# Minibinder substitutions against a Streptomyces lydicus DNA-binding protein

The target is a sigma factor-like helix-turn-helix DNA-binding protein from Streptomyces lydicus.

Target sequence: MTASLGYTAFRLLYEDVYLTYAERRLGDRQAASGAVLAAFGALSAVWGEVLSSSSPAAIAWQVLDHAVCAGRPECGTAQGVDALRDVLPAEQADAVLIHRCMGMSVREAAALMGIEESTLAALLRMAERNLPRG

Starting binder sequence: MKKKKSKKLKKEFEENLKILSEENPEFEEVIKKLNYEFDSEEVLSLLKVLLHMRPEDRVKVLRKIAEEFEKQ

The predicted pose of the binder on its target:
């Protein structure tokens, strides 16, 4: 029904970056838009609980990932678009995508994922070690 | 009983605004302006979510909210 001002503030802060991330993951603007809409719809339905949590950003990030995974094309026409997750664990792939591909600082990326900066830095170091050397 | 709920809402509002203003003193005027345009319960929900944000993100969000409702 009527979204709270708090929910609206949260959505306005993150909706554009969520769309950018989803588009990078899905390779399709329509699919990305649908995934982001589904994610915020789910968050809206339980917003009181999300706001009461220790990290609304972390919950929202998990909801977005779920919506993106559900929005992937069945035909596999997005070959290579989600390539980081083919070779890295999900969190490491996300850290690399957000920081290096989307150009967000470590501080910004950590806030987006709802994790500590030191955790994000560790994910990036682990990703460097896990990437194929050739 | 409406007045009693309003007094409790005002107290919670003032408590959250005080915490927020200690980190971003300029927000007090912005929040008071929003409180004229929106129900205090709505503005309280905003205060609560802002407390989960980094101070720099709070500035971005308040700017976006102002742009969203500039037609007033």
């Amino acid at each position: 029904m009527t979204a709270s001002l708090g929910y609206t503030a949260f959505r306005l802060l993150y909706e554009d970056v969520y769309l950018t991330y989803a588009e990078r993951r899905l390779g399709d603007r329509q699919a990305a838009s649908g995934a982001v809409l589904a994610a915020f719809g789910a968050l809206s339905a339980v917003w009181g609980e999300v706001l009461s949590s220790s990290s609304p950003a972390a919950i929202a990030w998990q909801v977005l990932d779920h919506a993106v995974c559900a929005g992937r094309p069945e035909c596999g026409t997005a070959q290579g678009v989600d390539a980081l997750r083919d070779v890295l664990p999900a969190e490491q792939a996300d850290a690399v995508l957000i920081h290096r591909c989307m150009g967000m600082s470590v501080r910004e990326a950590a806030a987006l994922m709802g994790i500590e900066e030191s955790t994000l830095a560790a994910l990036l170091r682990m990703a460097e070690r896990n990437l194929p050397r050739g | 009983m409406k007045k009693k709920k309003s007094k409790k809402l005002k107290k919670e509002f003032e408590e959250n605004l005080k915490i927020l203003s200690e980190e971003n003193p300029e927000f007090e005027e912005v929040i008071k302006k929003l409180n004229y345009e929106f129900d205090s319960e709505e503005v309280l929900s905003l205060l609560k979510v802002l407390l989960h944000m980094r101070p720099e993100d709070r500035v971005k969000v308040l700017r976006k909210i102002a742009e969203e409702f500039e037609k007033q």

Every structure and outcome here comes from computational prediction, and none from experiment.

## Design 1

Changing glutamate 42 to leucine and aspartate 57 to leucine is predicted to impair binding greatly. In the parent, here the starting binder, Glu42 on helix 3 hydrogen-bonds to the backbone of target Leu5, and Asp57 on helix 4 rests against target Leu13. The variant has no reliable placement on the target. A leucine side chain cannot form hydrogen bonds, which may matter at 42, but either substitution could be responsible.

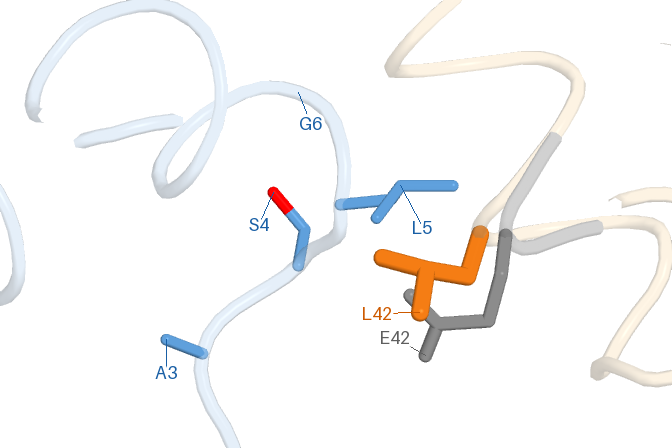
Glutamate 42 to leucine, overlaid on the parent's pose near target Ala3 to Gly6, with the old side chain gray, the new one orange and target residues blue. The close-ups each come from a single predicted structure, whose polar contacts are dashed; the text counts only contacts that most of the models share.

## Design 2

With lysine 60 to arginine and valine 61 to tryptophan, both on helix 4, the modelled interface deteriorates sharply. The parent's Lys60 only grazes target Glu108, while Val61 sits against target Ala9 and Leu13. No dependable pose emerges. Arginine preserves the charge, so the bulky tryptophan is the likelier suspect.

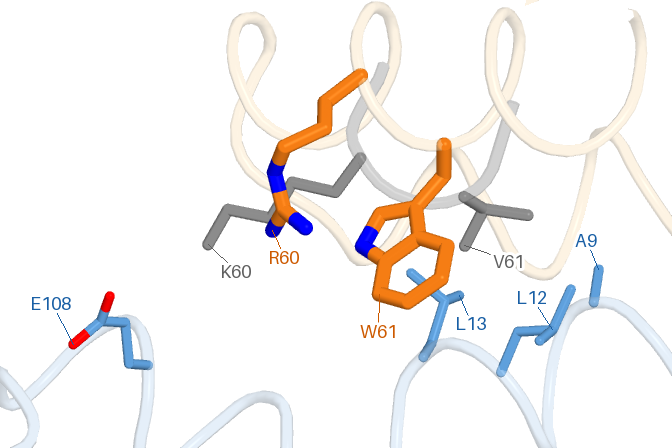
Lysine 60 to arginine and valine 61 to tryptophan, with target Ala9, Leu12, Leu13 and Glu108.

## Design 3

Valine 61 to tryptophan alone gives a far poorer predicted binder. The pose is again uncertain, so this substitution suffices without Arg60. The space against target Ala9 and Leu13 probably suits a compact branched side chain and cannot take an indole ring.

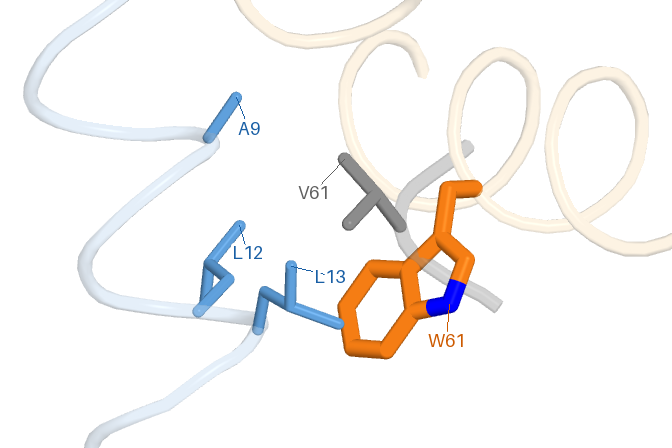
Valine 61 to tryptophan, with target Ala9, Leu12 and Leu13.

## Design 4

Arginine 54 to glutamine, paired with isoleucine 65 to tryptophan, is expected to hurt badly. The parent's loop residue Arg54 lies against target Arg107, close to a like charge, and Ile65 on helix 4 touches target Ala9. Glutamine removes that charge, yet the binder finds no convincing position. Tryptophan may crowd the target helix, though the two effects cannot be separated.

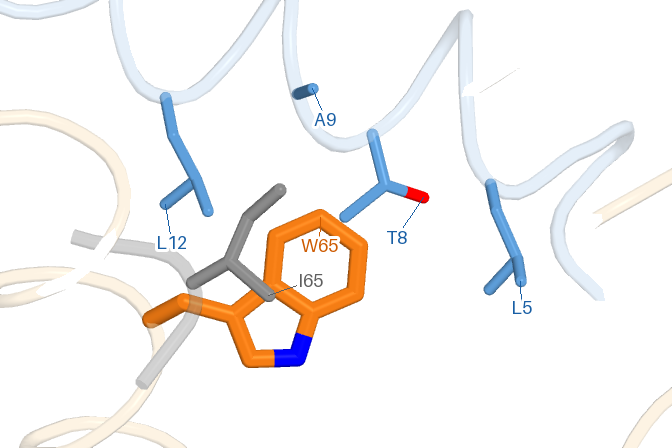
Isoleucine 65 to tryptophan, with target Leu5, Thr8, Ala9 and Leu12.

## Design 5

Phenylalanine 38 to tyrosine and glutamate 56 to lysine are together predicted to destabilize the complex severely. In the parent, Phe38 reaches from a loop to target Leu5, and Glu56 on helix 4 forms a salt bridge with target Arg107. The variant's pose is unresolved. Turning an attraction into a repulsion is a plausible cause, although the tyrosine hydroxyl may contribute.

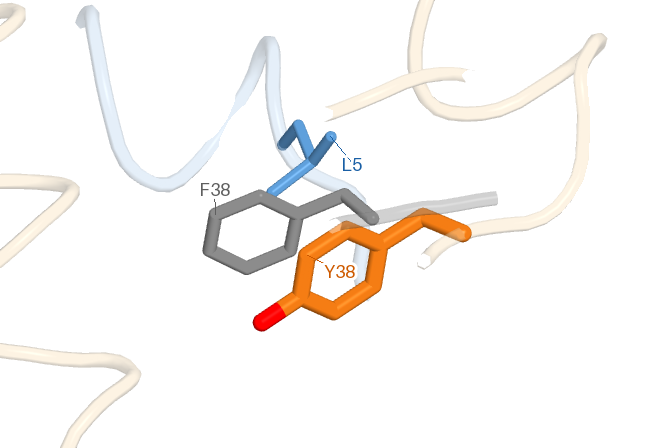
Phenylalanine 38 to tyrosine, with target Leu5.

## Design 6

Leucine 46 to tryptophan makes the modelled interface deteriorate greatly. From helix 3, the parent's Leu46 makes a nonpolar contact with target Leu5, whereas the variant cannot be placed with confidence. Tryptophan is also hydrophobic, so its size and shape are the probable trouble.

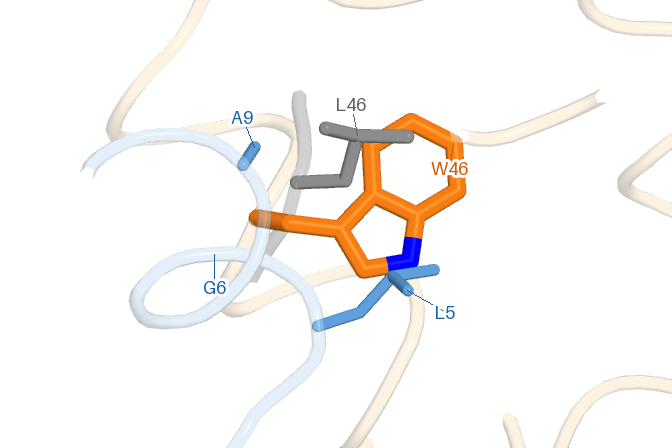
Leucine 46 to tryptophan, overlaid on the parent's pose beside target Leu5, Gly6 and Ala9.

## Design 7

Phenylalanine 27 to tyrosine with glutamate 42 to asparagine is predicted to improve binding. Position 27, on helix 2, has no consistent target contact either way. Asn42 keeps the hydrogen bond to the backbone of target Leu5, adds one to the backbone of target Ala3, and nestles against Leu5. Binder Ser45 also gains a hydrogen bond to target Ser4, and binder Phe69 meets target Leu5.

A short amide that both donates and accepts hydrogen bonds suits exposed backbone, so the contacts point to Asn42, though it is not tested alone. Both substitutions enter the new parent.

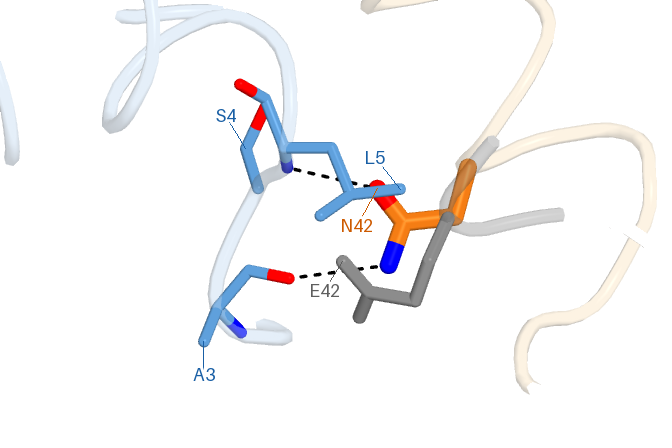
Glutamate 42 to asparagine, with target Ala3, Ser4 and Leu5.

## Design 8

Aspartate 57 to alanine plus isoleucine 65 to valine yields a much poorer predicted binder. Ala57 loses the contact with target Leu13, while Val65 still reaches target Ala9. Binder Glu68 gains a salt bridge to target Arg11, but binder Ser45 loses its bond to target Ser4, and binder Met53 leaves target Ala9. Shortening both side chains may leave helix 4 poorly supported.

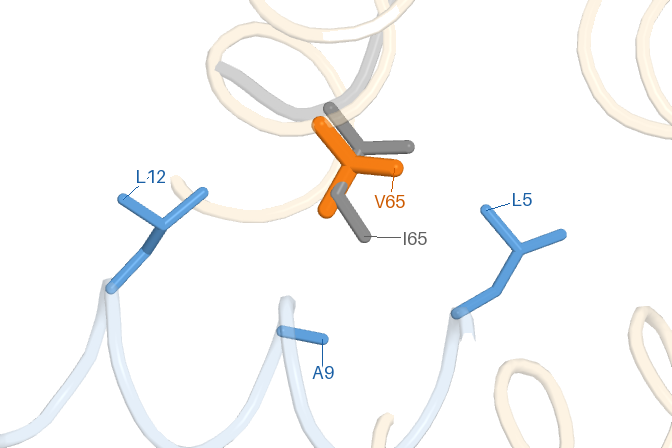
Isoleucine 65 to valine, with target Leu5, Ala9 and Leu12.

## Design 9

Phenylalanine 38 to leucine and arginine 54 to glutamine are expected to hurt considerably. Leu38 still touches target Leu5, but Gln54 only brushes target Arg107 and Ala111, where arginine packed against both. Binder Phe69 loses target Leu5, while binder Ile65 picks up target Thr8 and Leu12. The lost packing may outweigh any relief of repulsion, with neither substitution singled out.

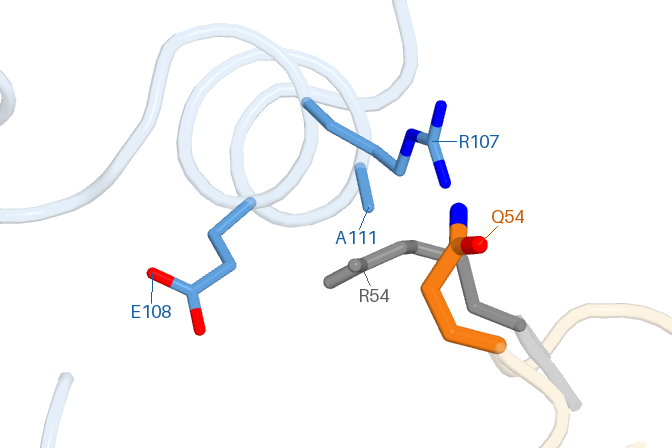
Arginine 54 to glutamine, with target Arg107, Glu108 and Ala111.

## Design 10

The modelled interface deteriorates with histidine 52 to methionine and methionine 53 to tyrosine. On helix 3, Met52 trades histidine's contact with target Pro56 for target Phe10, Tyr14 and Ala57. In the following loop, Tyr53 stays against target Leu13 and exchanges packing on target Ala9 for hydrogen bonds to the backbone of both residues.

Binder Val49 gains target Ala9, but the binder's Ser45 and Asp57 lose target Ser4 and Leu13, respectively. The new contacts may come at the expense of the surrounding fit.

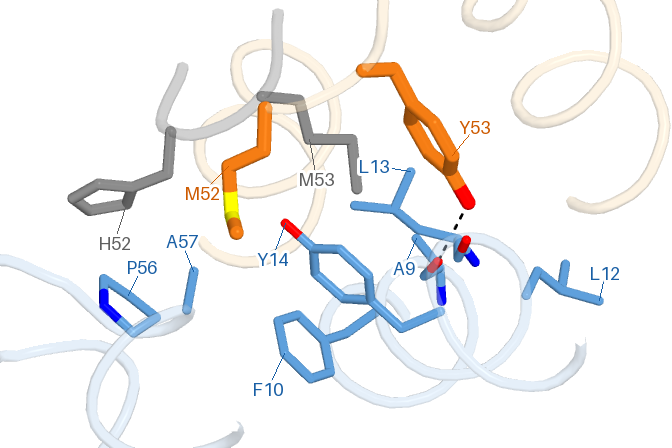
Histidine 52 to methionine and methionine 53 to tyrosine, with target Ala9, Phe10, Leu13, Tyr14, Pro56 and Ala57.

## Design 11

Lysine 48 to phenylalanine is predicted to impair binding severely. The parent's Lys48, on helix 3, lies against target Leu51, and the variant has no trustworthy pose. Lysine can offer a flexible hydrocarbon stem while keeping its charge in water, an arrangement a rigid ring may be unable to mimic.

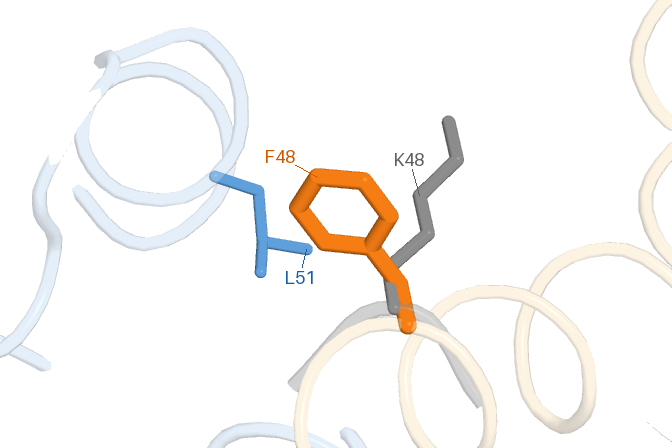
Lysine 48 to phenylalanine, with target Leu51.

## Design 12

Serine 45 to glycine leaves predicted binding about the same. On helix 3, Ser45 hydrogen-bonds to target Ser4 and the backbone of target Gly6, whereas glycine only skims target Gly6 and Leu51. Those bonds appear dispensable, perhaps because water can replace them. The parent keeps its serine.

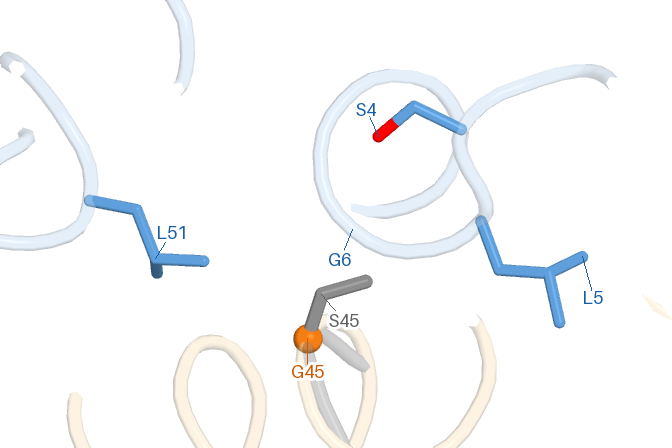
Serine 45 to glycine, with target Ser4, Leu5, Gly6 and Leu51.

## Design 13

Arginine 54 to leucine is predicted to stabilize the complex. Leucine preserves the packing against target Arg107 and Ala111 without bringing a positive charge near Arg107. Glutamine is also neutral, but it barely reaches these residues in design 9, so the benefit probably comes from combining neutrality with nonpolar contact. Leu54 joins the parent.

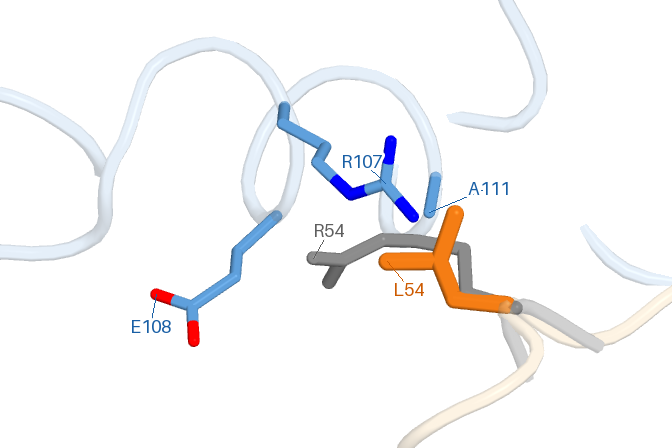
Arginine 54 to leucine, with target Arg107, Glu108 and Ala111.

## Design 14

With serine 45 to glycine and valine 49 to methionine, the modelled interface improves. Gly45 again gives up serine's hydrogen bonds. Met49, on helix 3, retains valine's contacts with target Gly6, Trp47 and Leu51 and extends to target Phe10 and Pro56.

Its long, flexible side chain seems to fill this hydrophobic pocket more completely. Since Gly45 alone made little difference on the previous parent, methionine likely drives the gain, although the two may cooperate. Both are carried forward.

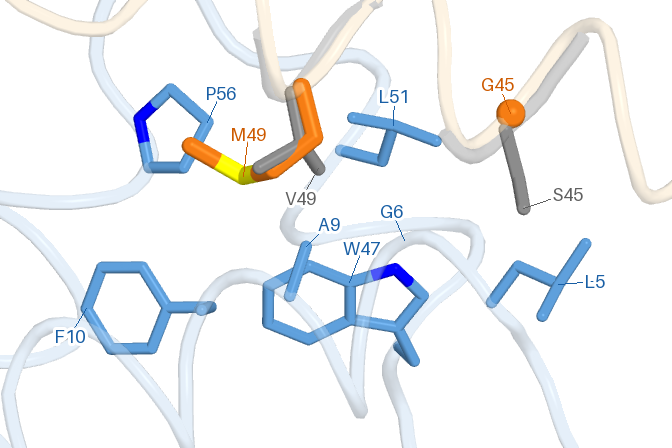
Serine 45 to glycine and valine 49 to methionine, with target Gly6, Phe10, Trp47, Leu51 and Pro56.

## Design 15

Phenylalanine 38 to histidine with glutamate 68 to tyrosine is expected neither to help nor to hurt much. His38 maintains a ring against target Leu5. On helix 4, Tyr68 settles against target Thr8, where glutamate only grazed target Leu12, and binder Asn42 adds contact with target Ser4. The extra contacts bring no clear net benefit, and the parent stands.

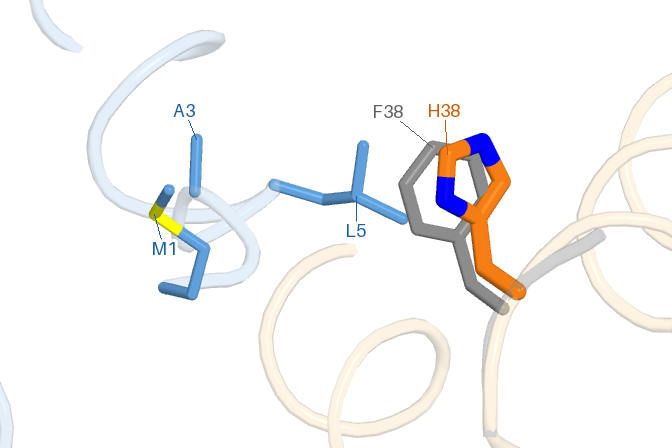
Phenylalanine 38 to histidine, with target Met1, Ala3 and Leu5.

## Design 16

Glutamate 37 to isoleucine and valine 61 to threonine make a far poorer predicted binder. The parent's Glu37, on helix 2, has no lasting target contact, while Val61 meets target Ala9 and Leu13. The variant's placement is uncertain. Threonine resembles valine in shape but brings a hydroxyl to a nonpolar contact, a possible cause, although an indirect effect of Ile37 is not excluded.

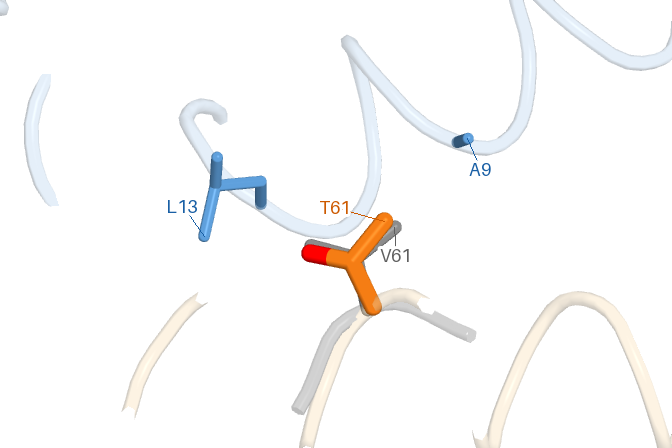
Valine 61 to threonine, with target Ala9 and Leu13.

## Design 17

Proline 55 to alanine with glutamate 56 to tyrosine is predicted to destabilize the complex greatly. At the start of helix 4, the parent's Pro55 hardly touches target Arg107, while Glu56 pairs with its charge. No reliable pose remains. As in design 5, the acid for this salt bridge is gone, but removing proline could also loosen the turn into the helix.

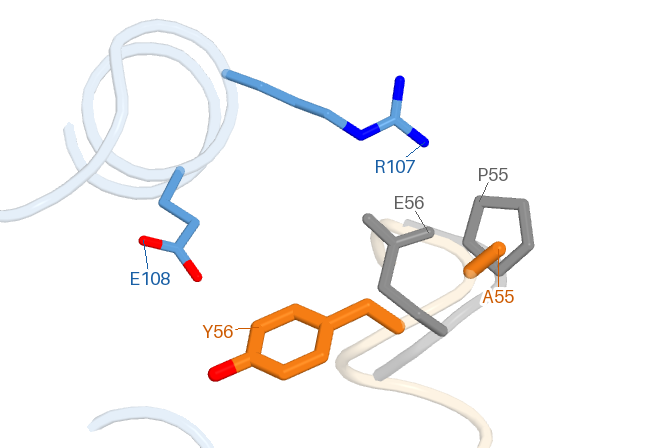
Proline 55 to alanine and glutamate 56 to tyrosine, overlaid on the parent's pose near target Arg107 and Glu108.

## Design 18

The modelled interface deteriorates steeply with asparagine 42 to glutamate and methionine 53 to phenylalanine. The parent's Asn42 bonds to the backbone of target Ala3 and Leu5, and Met53 lies against target Ala9 and Leu13. The variant has no well-defined position. Glutamate lacks the amide's hydrogen-bond donor and phenylalanine lacks methionine's flexibility, so either or both may be at fault.

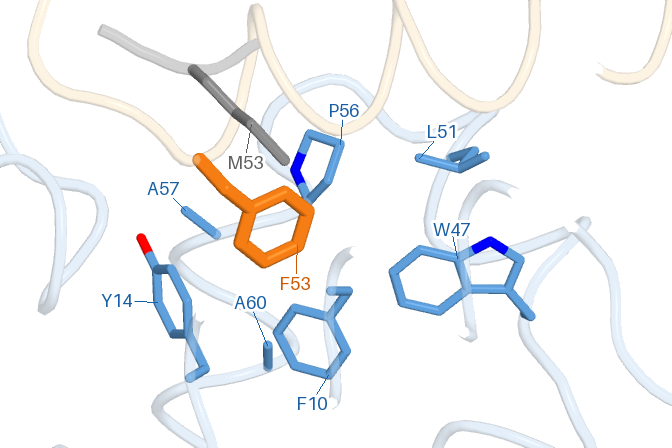
Methionine 53 to phenylalanine, with target Phe10, Tyr14, Trp47, Leu51 and Pro56.

## The resulting binder

Design 14 is the best overall, a far better predicted binder than the start, with a confidently modelled interface. It carries Tyr27, Asn42, Gly45, Met49 and Leu54.

Final binder sequence: MKKKKSKKLKKEFEENLKILSEENPEYEEVIKKLNYEFDSENVLGLLKMLLHMLPEDRVKVLRKIAEEFEKQ

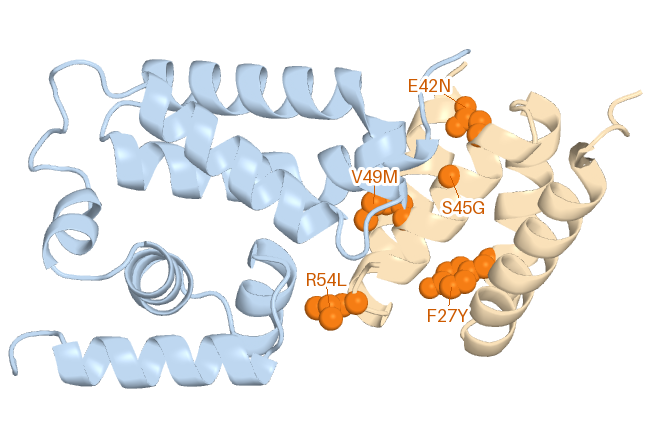
The final complex, with the target pale blue, the binder pale orange and the side chains that differ from the start as orange spheres.

## What the predictions favor

The predictions favor a closely fitted, largely nonpolar face on binder helices 3 and 4. Methionine at 49 reaches the pocket of target Gly6, Phe10, Trp47, Leu51 and Pro56, flanked by binder Lys48 and His52. Binder Phe38, Leu46 and Phe69 surround target Leu5, while the binder's Met53, Asp57, Val61, Lys64 and Ile65 cover the stretch of target Ala9, Leu12 and Leu13.

At the target's N-terminal loop, the favored partner appears to be a short amide at binder position 42, while 45 can do without a side chain. Near target Arg107, the models prefer nonpolar leucine to arginine at binder position 54, alongside an acid at 56.

The clearest things to avoid are tryptophan at binder positions 46 or 61 and phenylalanine at 48, each predicted to be very damaging alone. Paired substitutions argue more tentatively against losing the acid at 56, a polar residue at 61, aromatic rings at 53, and replacing Asp57 or Ile65.